An aspartate sits on a helix of the target, a DUF1840 domain-containing protein from Pseudomonadota, placing a negative charge beside a largely nonpolar stretch of helix, strand and loop. Our binder is a 116-residue nanobody modelled against this site. Every structure and binding effect described here is a computational prediction, not a measurement.

Target sequence: MLVKFDSHVGSFSMFGETAETLLHMMGHSGTIPSAILAEDIPAALARLEQAVAVAPDPPEADDDDEDPEKKSPVSLRQRAFPLIELLRRAAEGGHSVTWSKA

Starting nanobody: EVQLVESGGGLVQAGGSLGLSCSASGLTISKYIMGWYRQAPGKQREFVARIISDGSTMYADTVKGRFTISRDNAKNTVYLQMNSLKPEDTAVYYCSSERFLEPPYWGQGTLVTVSS

Here is the predicted structure of the unmutated complex.
């Protein structure tokens, strides 16, 4: 399952299991579809950045179960980067972020 | 004290329409993610629709194109217009309010029965 994150400042998609993990890390219930209001983004972003900076690389239940030994494992922080950047831009512009099944 | 009060439920024939209302007090709906959930007997409560502060809306796939969430900020009321109703839409419908780092609030529910 893909989840689309959408805002006036941009959009992107990611695998749903990764999306749920990141939503929980930022302090959201993780429901899909849902949203975070612009006023709440700074607190959520701070929580997300803290969590991904110190999190061990957990086994992710995403659709990409390829053997990582053939290349560097993609960390949760690397997978989180598009969400972090969307949240940062949305907060600067005063816009909400929504997400739904793609 | 936050209260969400649903109304408009009832018995309707398949293919019919029904409008639900949710009157809120103790919070300003434009500052919350407002929504509708439903629960059929013996099943888990499921998401139906949401509306957020900028007016953006979200729907469960099972109701998309048939249901419309809307709001009237001046009346502090959220609506769910349900068209092309099916027996599978039979459930207790709950109004919800959510905000980051706050517990969700729920109404008491209004029963919608769709007969074949």
């Amino acid at each position: 399952m893909l989840v689309k994150f959408d805002s006036h400042v941009g959009s992107f998609s990611m695998f749903g299991e990764t999306a749920e993990t990141l939503l929980h890390m930022m302090g959201h219930s993780g429901t899909i579809p849902s949203a975070i209001l612009a006023e709440d983004i700074p607190a959520a972003l701070a929580r997300l950045e803290q969590a991904v900076a110190v999190a061990p690389d957990p086994p992710e239940a995403d659709d990409d179960d390829e053997d990582p030994e053939k290349k560097s494992p993609v960390s949760l922080r690397q997978r989180a980067f598009p969400l972090i950047e969307l949240l940062r831009r949305a907060a600067e512009g005063g816009h909400s972020v929504t997400w739904s099944k793609a | 004290e936050v209260q969400l009060v649903e109304s408009g439920g009832g018995l309707v024939q398949a293919g019919g329409s029904l409008g639900l209302s949710c009157s809120a007090s103790g919070l300003t709906i434009s500052k919350y993610i407002m929504g509708w959930y439903r629960q059929a007997p013996g099943k888990q409560r499921e998401f139906v629709a949401r509306i957020i502060s900028d007016g953006s809306t979200m729907y469960a796939d099972t109701v998309k194109g048939r249901f419309t969430i809307s709001r009237d900020n001046a009346k502090n009321t959220v609506y769910l217009q349900m068209n092309s109703l099916k027996p599978e839409d039979t459930a207790v419908y709950y109004c919800s309010s959510e905000r980051f780092l706050e517990p969700p609030y729920w109404g008491q529910g209004t029963l919608v029965t769709v007969s074949s």

Numbering is sequential along each chain and follows no antibody scheme. The aspartate, target Asp40, forms a salt bridge with Arg99 in the binder's CDR3, while binder Phe100 nestles against the helices next to it. Binder Ile33 (CDR1), Phe47 (framework), and Arg50, Ile52 and Met58 (CDR2) cover target Pro33, Ser34, Ala35 and Leu37. Each mutant is built on the running best, initially this nanobody.

## Mutant 1: Ile52Met

Ile52Met has far lower predicted affinity than the running best. The CDR2 isoleucine rests against target Ala35 and Leu37, but with methionine no reliable complex emerges. Both side chains are hydrophobic, which suggests that shape matters here: methionine is longer, unbranched and more flexible.

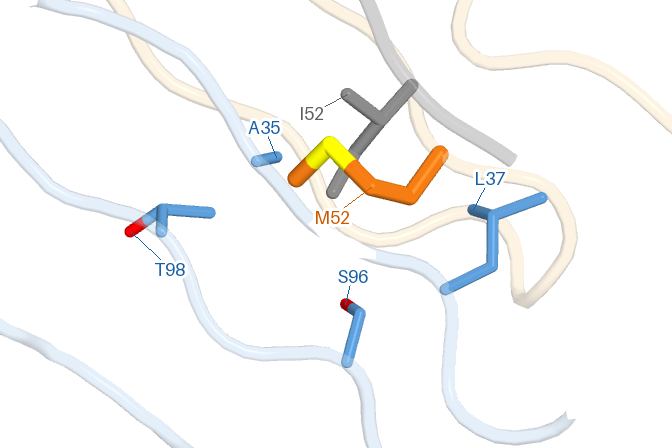
Ile52Met beside target Ala35, Leu37, Ser96 and Thr98, with the old side chain gray, the new one orange and target residues blue. These views use one predicted model apiece and draw its polar contacts as dashes; a bond that most other predictions lack is treated as absent in the text.

## Mutant 2: Ile52His

With Ile52His, predicted binding goes down sharply. The nanobody can no longer be placed with confidence. A flat, polar ring may be a poor substitute for isoleucine against the aliphatic side chains of target Ala35 and Leu37.

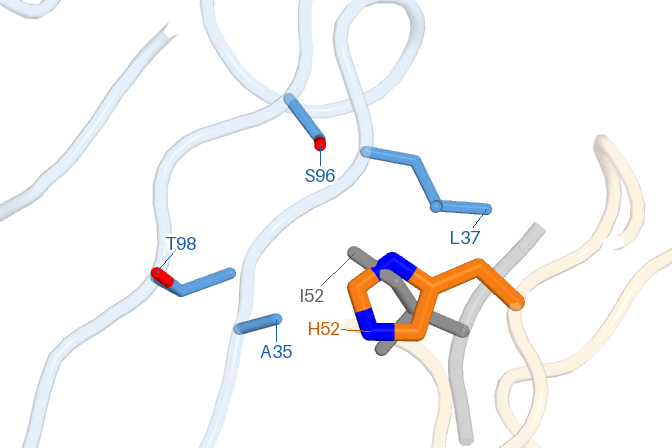
Ile52His with target Ala35, Leu37, Ser96 and Thr98.

## Mutant 3: Met58Leu/Arg99Phe/Phe100Tyr

As for Met58Leu/Arg99Phe/Phe100Tyr, the nanobody is expected to bind far worse. The mutations remove the charge paired with target Asp40 and alter the side chains lying against both the helices and target Pro33 and Ser34. No dependable pose results, and the blame cannot be divided among the three.

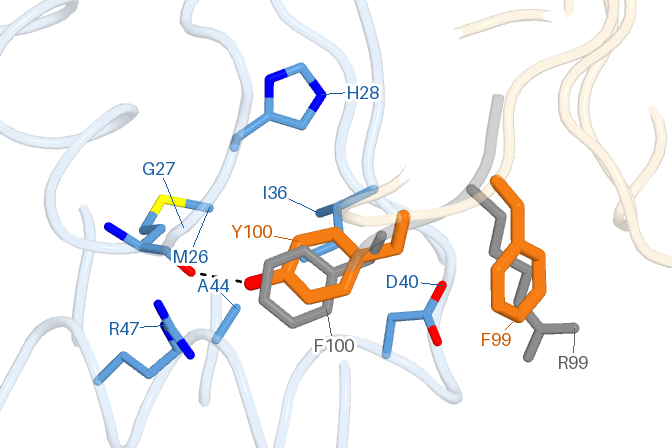
Phe100Tyr and Arg99Phe near target Met26, Ile36, Asp40 and Ala44.

## Mutant 4: Ile52Thr

Judged against the running best, the modelled hold of Ile52Thr is about the same. Threonine only grazes target Ala35, Leu37, Ser96 and Thr98. However, binder Asp54 gains a hydrogen bond to the backbone of target Ser96, and binder Met58 reaches target Ala35, perhaps compensating. Threonine shares isoleucine's branching at the beta carbon, which may explain the tolerance. Ile52 stays in the running best.

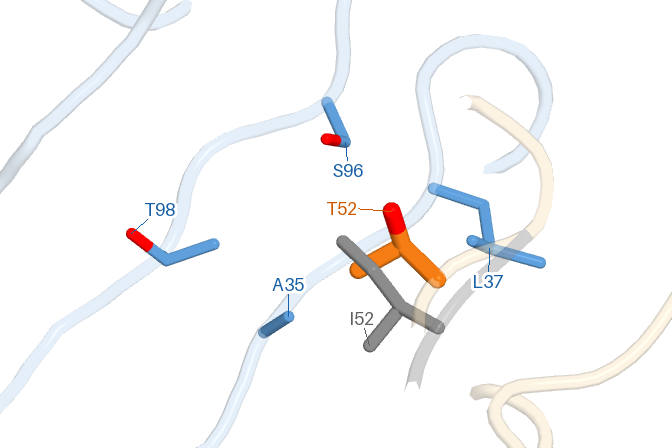
Ile52Thr facing target Ala35, Leu37, Ser96 and Thr98.

## Mutant 5: Glu98Asn

Here's the takeaway for Glu98Asn: predicted binding deteriorates severely. This CDR3 glutamate merely brushes target Ser34, yet the mutant has no trustworthy pose. The direct contacts do not explain the loss.

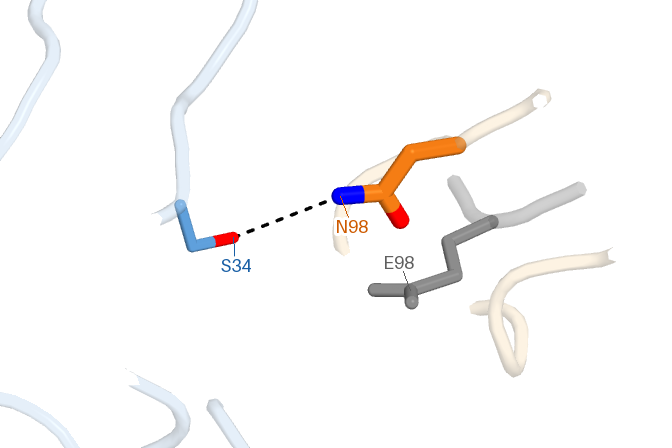
Glu98Asn near target Ser34.

## Mutant 6: Ile52Arg

The Ile52Arg mutant is predicted to lose a great deal of affinity. Packing against target Ala35 and Leu37 gives way to an uncertain placement. Arginine is long and charged, and its result fits the inference that this spot prefers a compact, branched side chain.

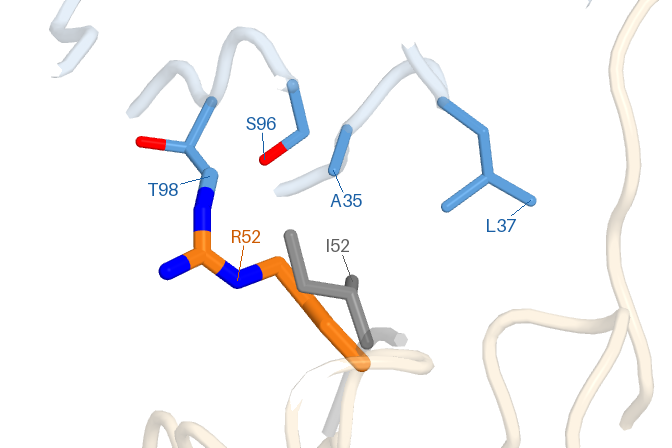
Ile52Arg alongside target Ala35, Leu37, Ser96 and Thr98.

## Mutant 7: Met58Tyr

For Met58Tyr, computed affinity is far below that of the running best. Methionine lies across target Pro33 and Ser34, whereas tyrosine yields no convincing complex. Its bulky, rigid ring may be unable to follow the surface as a flexible chain can.

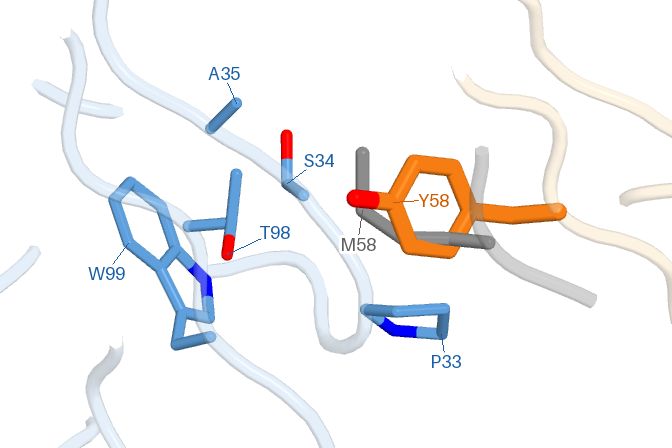
Met58Tyr with target Pro33, Ser34, Ala35, Thr98 and Trp99.

## Mutant 8: Tyr59Arg

With Tyr59Arg, modelled binding goes down. The CDR2 tyrosine skims target Pro33, and arginine finds no lasting partner. Binder Ser53, Met58 and Leu101 gain packing against target Leu37, Thr98 and Gly27, respectively, so the contacts offer no clear reason for the decline. Added contacts need not mean a better design.

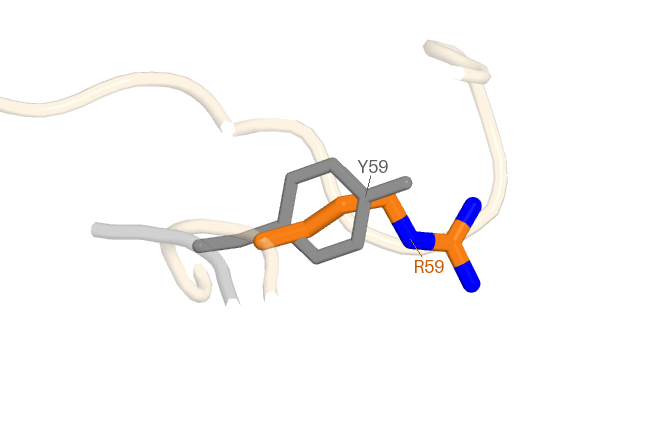
Tyr59Arg, with no target residue close enough to be drawn.

## Mutant 9: Lys31Ile/Ile52Phe/Met58Lys

Given Lys31Ile/Ile52Phe/Met58Lys, the nanobody ends up binding far worse in the prediction. Lys31 in CDR1 has only a glancing contact with target Leu37, while Ile52 and Met58 supply nonpolar packing. The mutant's pose is unresolved. Bulk at binder position 52 or charge at 58 could be responsible, but neither is isolated.

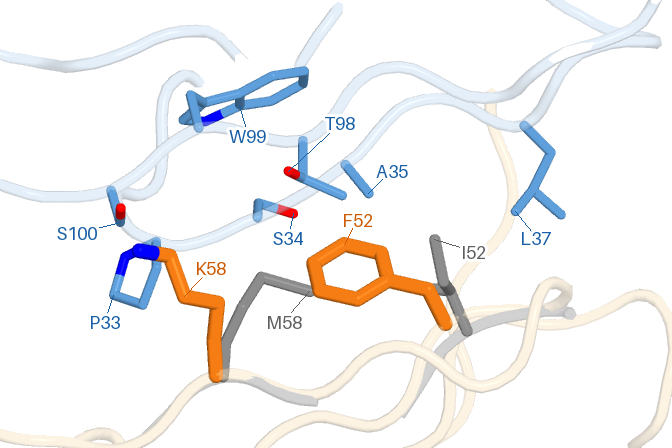
Ile52Phe and Met58Lys laid onto the earlier design's pose, near target Pro33, Ser34, Ala35 and Leu37.

## Mutant 10: Arg99Gly

Compared with the running best, Arg99Gly has a much looser predicted hold. Glycine cannot form the salt bridge with target Asp40, and no reliable binding arrangement remains. Losing the charge pair is a plausible cause, though glycine may also make CDR3 too flexible.

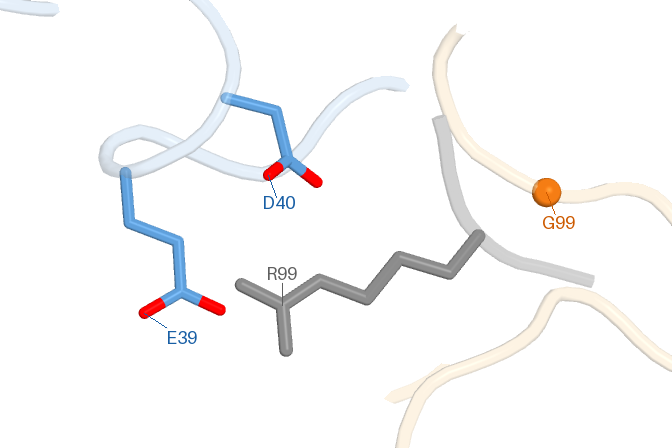
Arg99Gly opposite target Glu39 and Asp40.

## Mutant 11: Arg99Asp/Phe100Lys/Leu101Ala

The takeaway for Arg99Asp/Phe100Lys/Leu101Ala is that computed binding deteriorates drastically. The mutations put a like charge opposite target Asp40, replace the ring against the helices with a charged chain, and shorten the leucine touching target Arg47. Any of these could explain why the mutant lacks a credible pose.

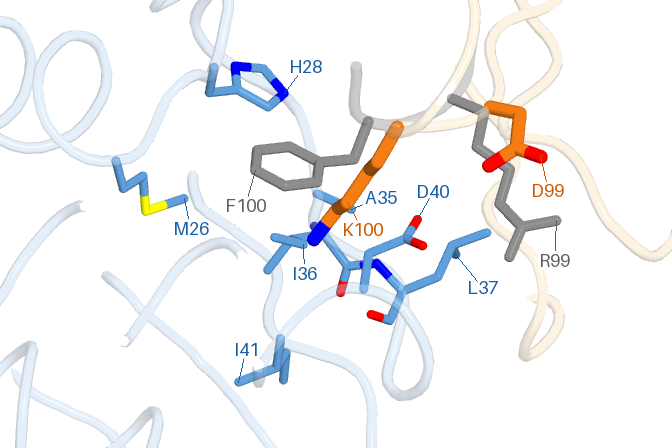
Phe100Lys and Arg99Asp laid onto the earlier design's pose, near target Met26, Ile36, Leu37 and Asp40.

## Mutant 12: Phe100Tyr

Phe100Tyr is expected to gain a great deal of affinity. The ring keeps its packing against target Met26, Gly27, Ile36, Asp40, Ala43 and Ala44, and tyrosine adds hydrogen bonds to the backbone of target Met26 and Ala44. Its hydroxyl probably satisfies polar groups that phenylalanine cannot. Mutant 3 contains this same mutation, so the loss there likely comes from its companions or the combination. This mutant becomes the running best.

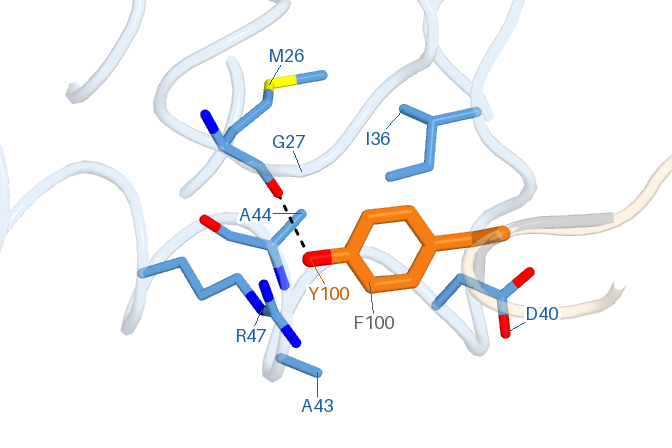
Phe100Tyr among target Met26, Gly27, Ile36, Asp40, Ala43 and Ala44.

## Mutant 13: Ile52Thr/Ser53Asn/Glu102Gln

Ile52Thr/Ser53Asn/Glu102Gln has higher predicted affinity than the running best. Binder position 52 shifts its packing from target Ala35 to Ser96. Where serine hardly reaches target Leu37, the longer Asn53 leans on it and hydrogen-bonds to target Glu39. Binder Asp54 again bonds to the backbone of target Ser96, and binder Met58 gains target Ala35 and Thr98.

Position 102 in CDR3 makes no persistent contact before or after. The new contacts thus point toward CDR2, although no single mutation can claim the gain. All three are carried forward.

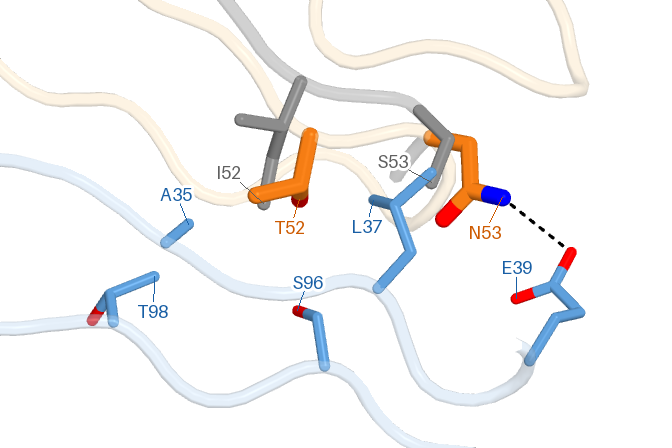
Ile52Thr and Ser53Asn with target Ala35, Leu37, Glu39, Ser96 and Thr98.

## Mutant 14: Thr52Ile/Asn53Ser/Tyr100Phe

With Thr52Ile/Asn53Ser/Tyr100Phe, predicted binding goes down. These reversions restore packing against target Ala35 and Leu37 at binder position 52, but surrender hydrogen bonds to target Met26, Glu39 and Ser96. Binder Met58 also leaves target Thr98. Gln102, the only remaining change from the start, appears insufficient alone, and the running best stands.

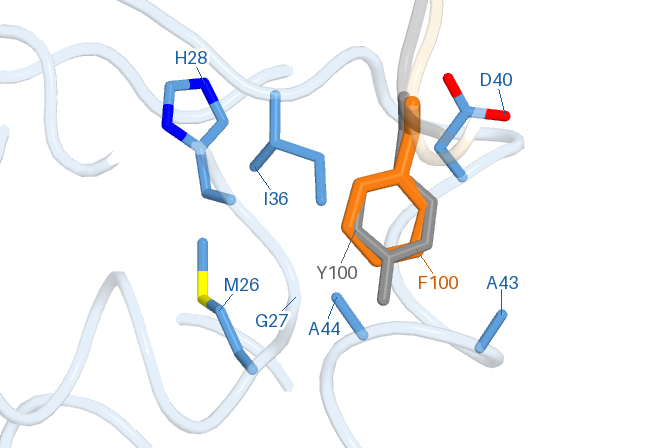
Tyr100Phe among target Met26, Gly27, Ile36, Asp40, Ala43 and Ala44.

## Mutant 15: Leu101Gln

As for Leu101Gln, the nanobody is predicted to bind about as well as before. In the running best, this CDR3 leucine rests on target Gly27. Glutamine instead hydrogen-bonds to that residue's backbone and to target Arg47. These bonds may only repay the cost of taking an amide out of water. Leu101 is retained.

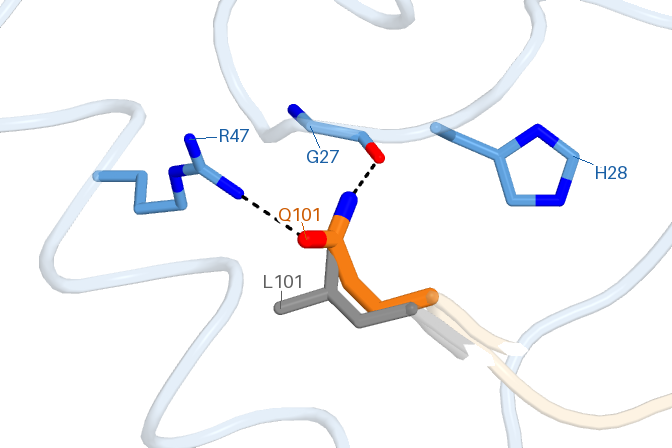
Leu101Gln beside target Gly27, His28 and Arg47.

## Mutant 16: Arg50Leu

Judged against the running best, the modelled hold of Arg50Leu is firmer. Leucine gives up arginine's hydrogen bond to the backbone of target Pro33 but stays against target Ser34. Meanwhile, binder Met58 trades target Ala35 for Trp99 and Ser100. A smaller, neutral residue may be easier to bury and may let the methionine settle differently. The mutation is kept.

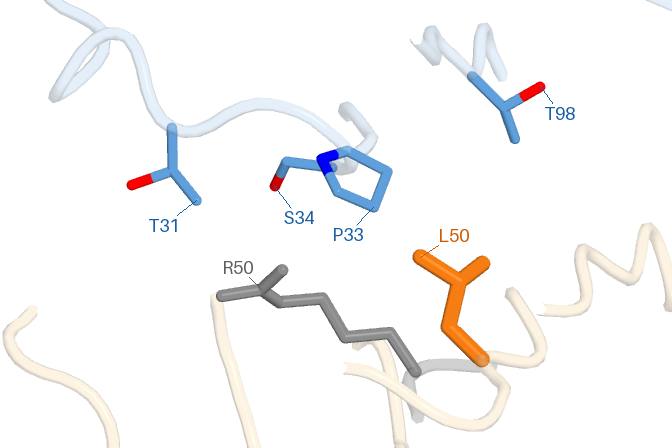
Arg50Leu near target Thr31, Pro33, Ser34 and Thr98.

## What the target wants

The best design overall carries Arg50Leu/Ile52Thr/Ser53Asn/Phe100Tyr/Glu102Gln. It is predicted to bind far better than the start, and its interface is modelled with confidence.

Final nanobody: EVQLVESGGGLVQAGGSLGLSCSASGLTISKYIMGWYRQAPGKQREFVALITNDGSTMYADTVKGRFTISRDNAKNTVYLQMNSLKPEDTAVYYCSSERYLQPPYWGQGTLVTVSS

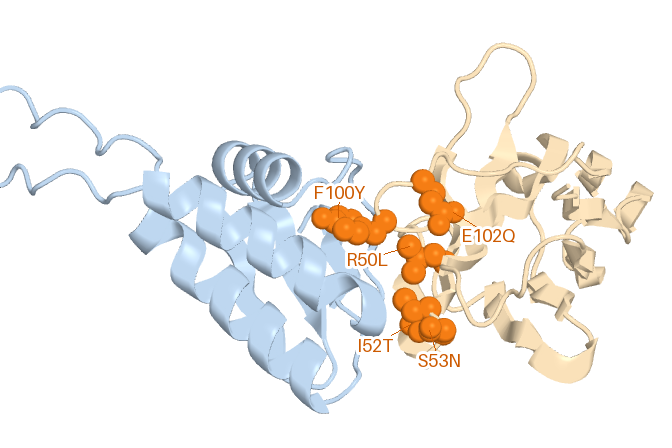
The whole final complex, with the target pale blue, the binder pale orange and side chains that differ from the start as orange spheres.

In CDR3, the predictions favor tyrosine at 100, packing against the helices while hydrogen-bonding to the backbone of target Met26, and arginine at 99 to pair with target Asp40. Binder position 101 accepts either leucine or glutamine.

In CDR2, they favor leucine over arginine at 50, a compact beta-branched residue at 52, and flexible methionine at 58 against target Pro33, Trp99 and Ser100. Binder Thr52, Asn53 and Asp54 together supply hydrogen bonds to target Ser96 and Glu39. Binder Ile33 and Phe47 provide nonpolar packing, though alternatives there are untested.

The predictions argue against long or bulky side chains at binder position 52, tyrosine at 58, and giving up Arg99. They also favor leaving binder Glu98 and Tyr59 in place, even though both make little contact with the target.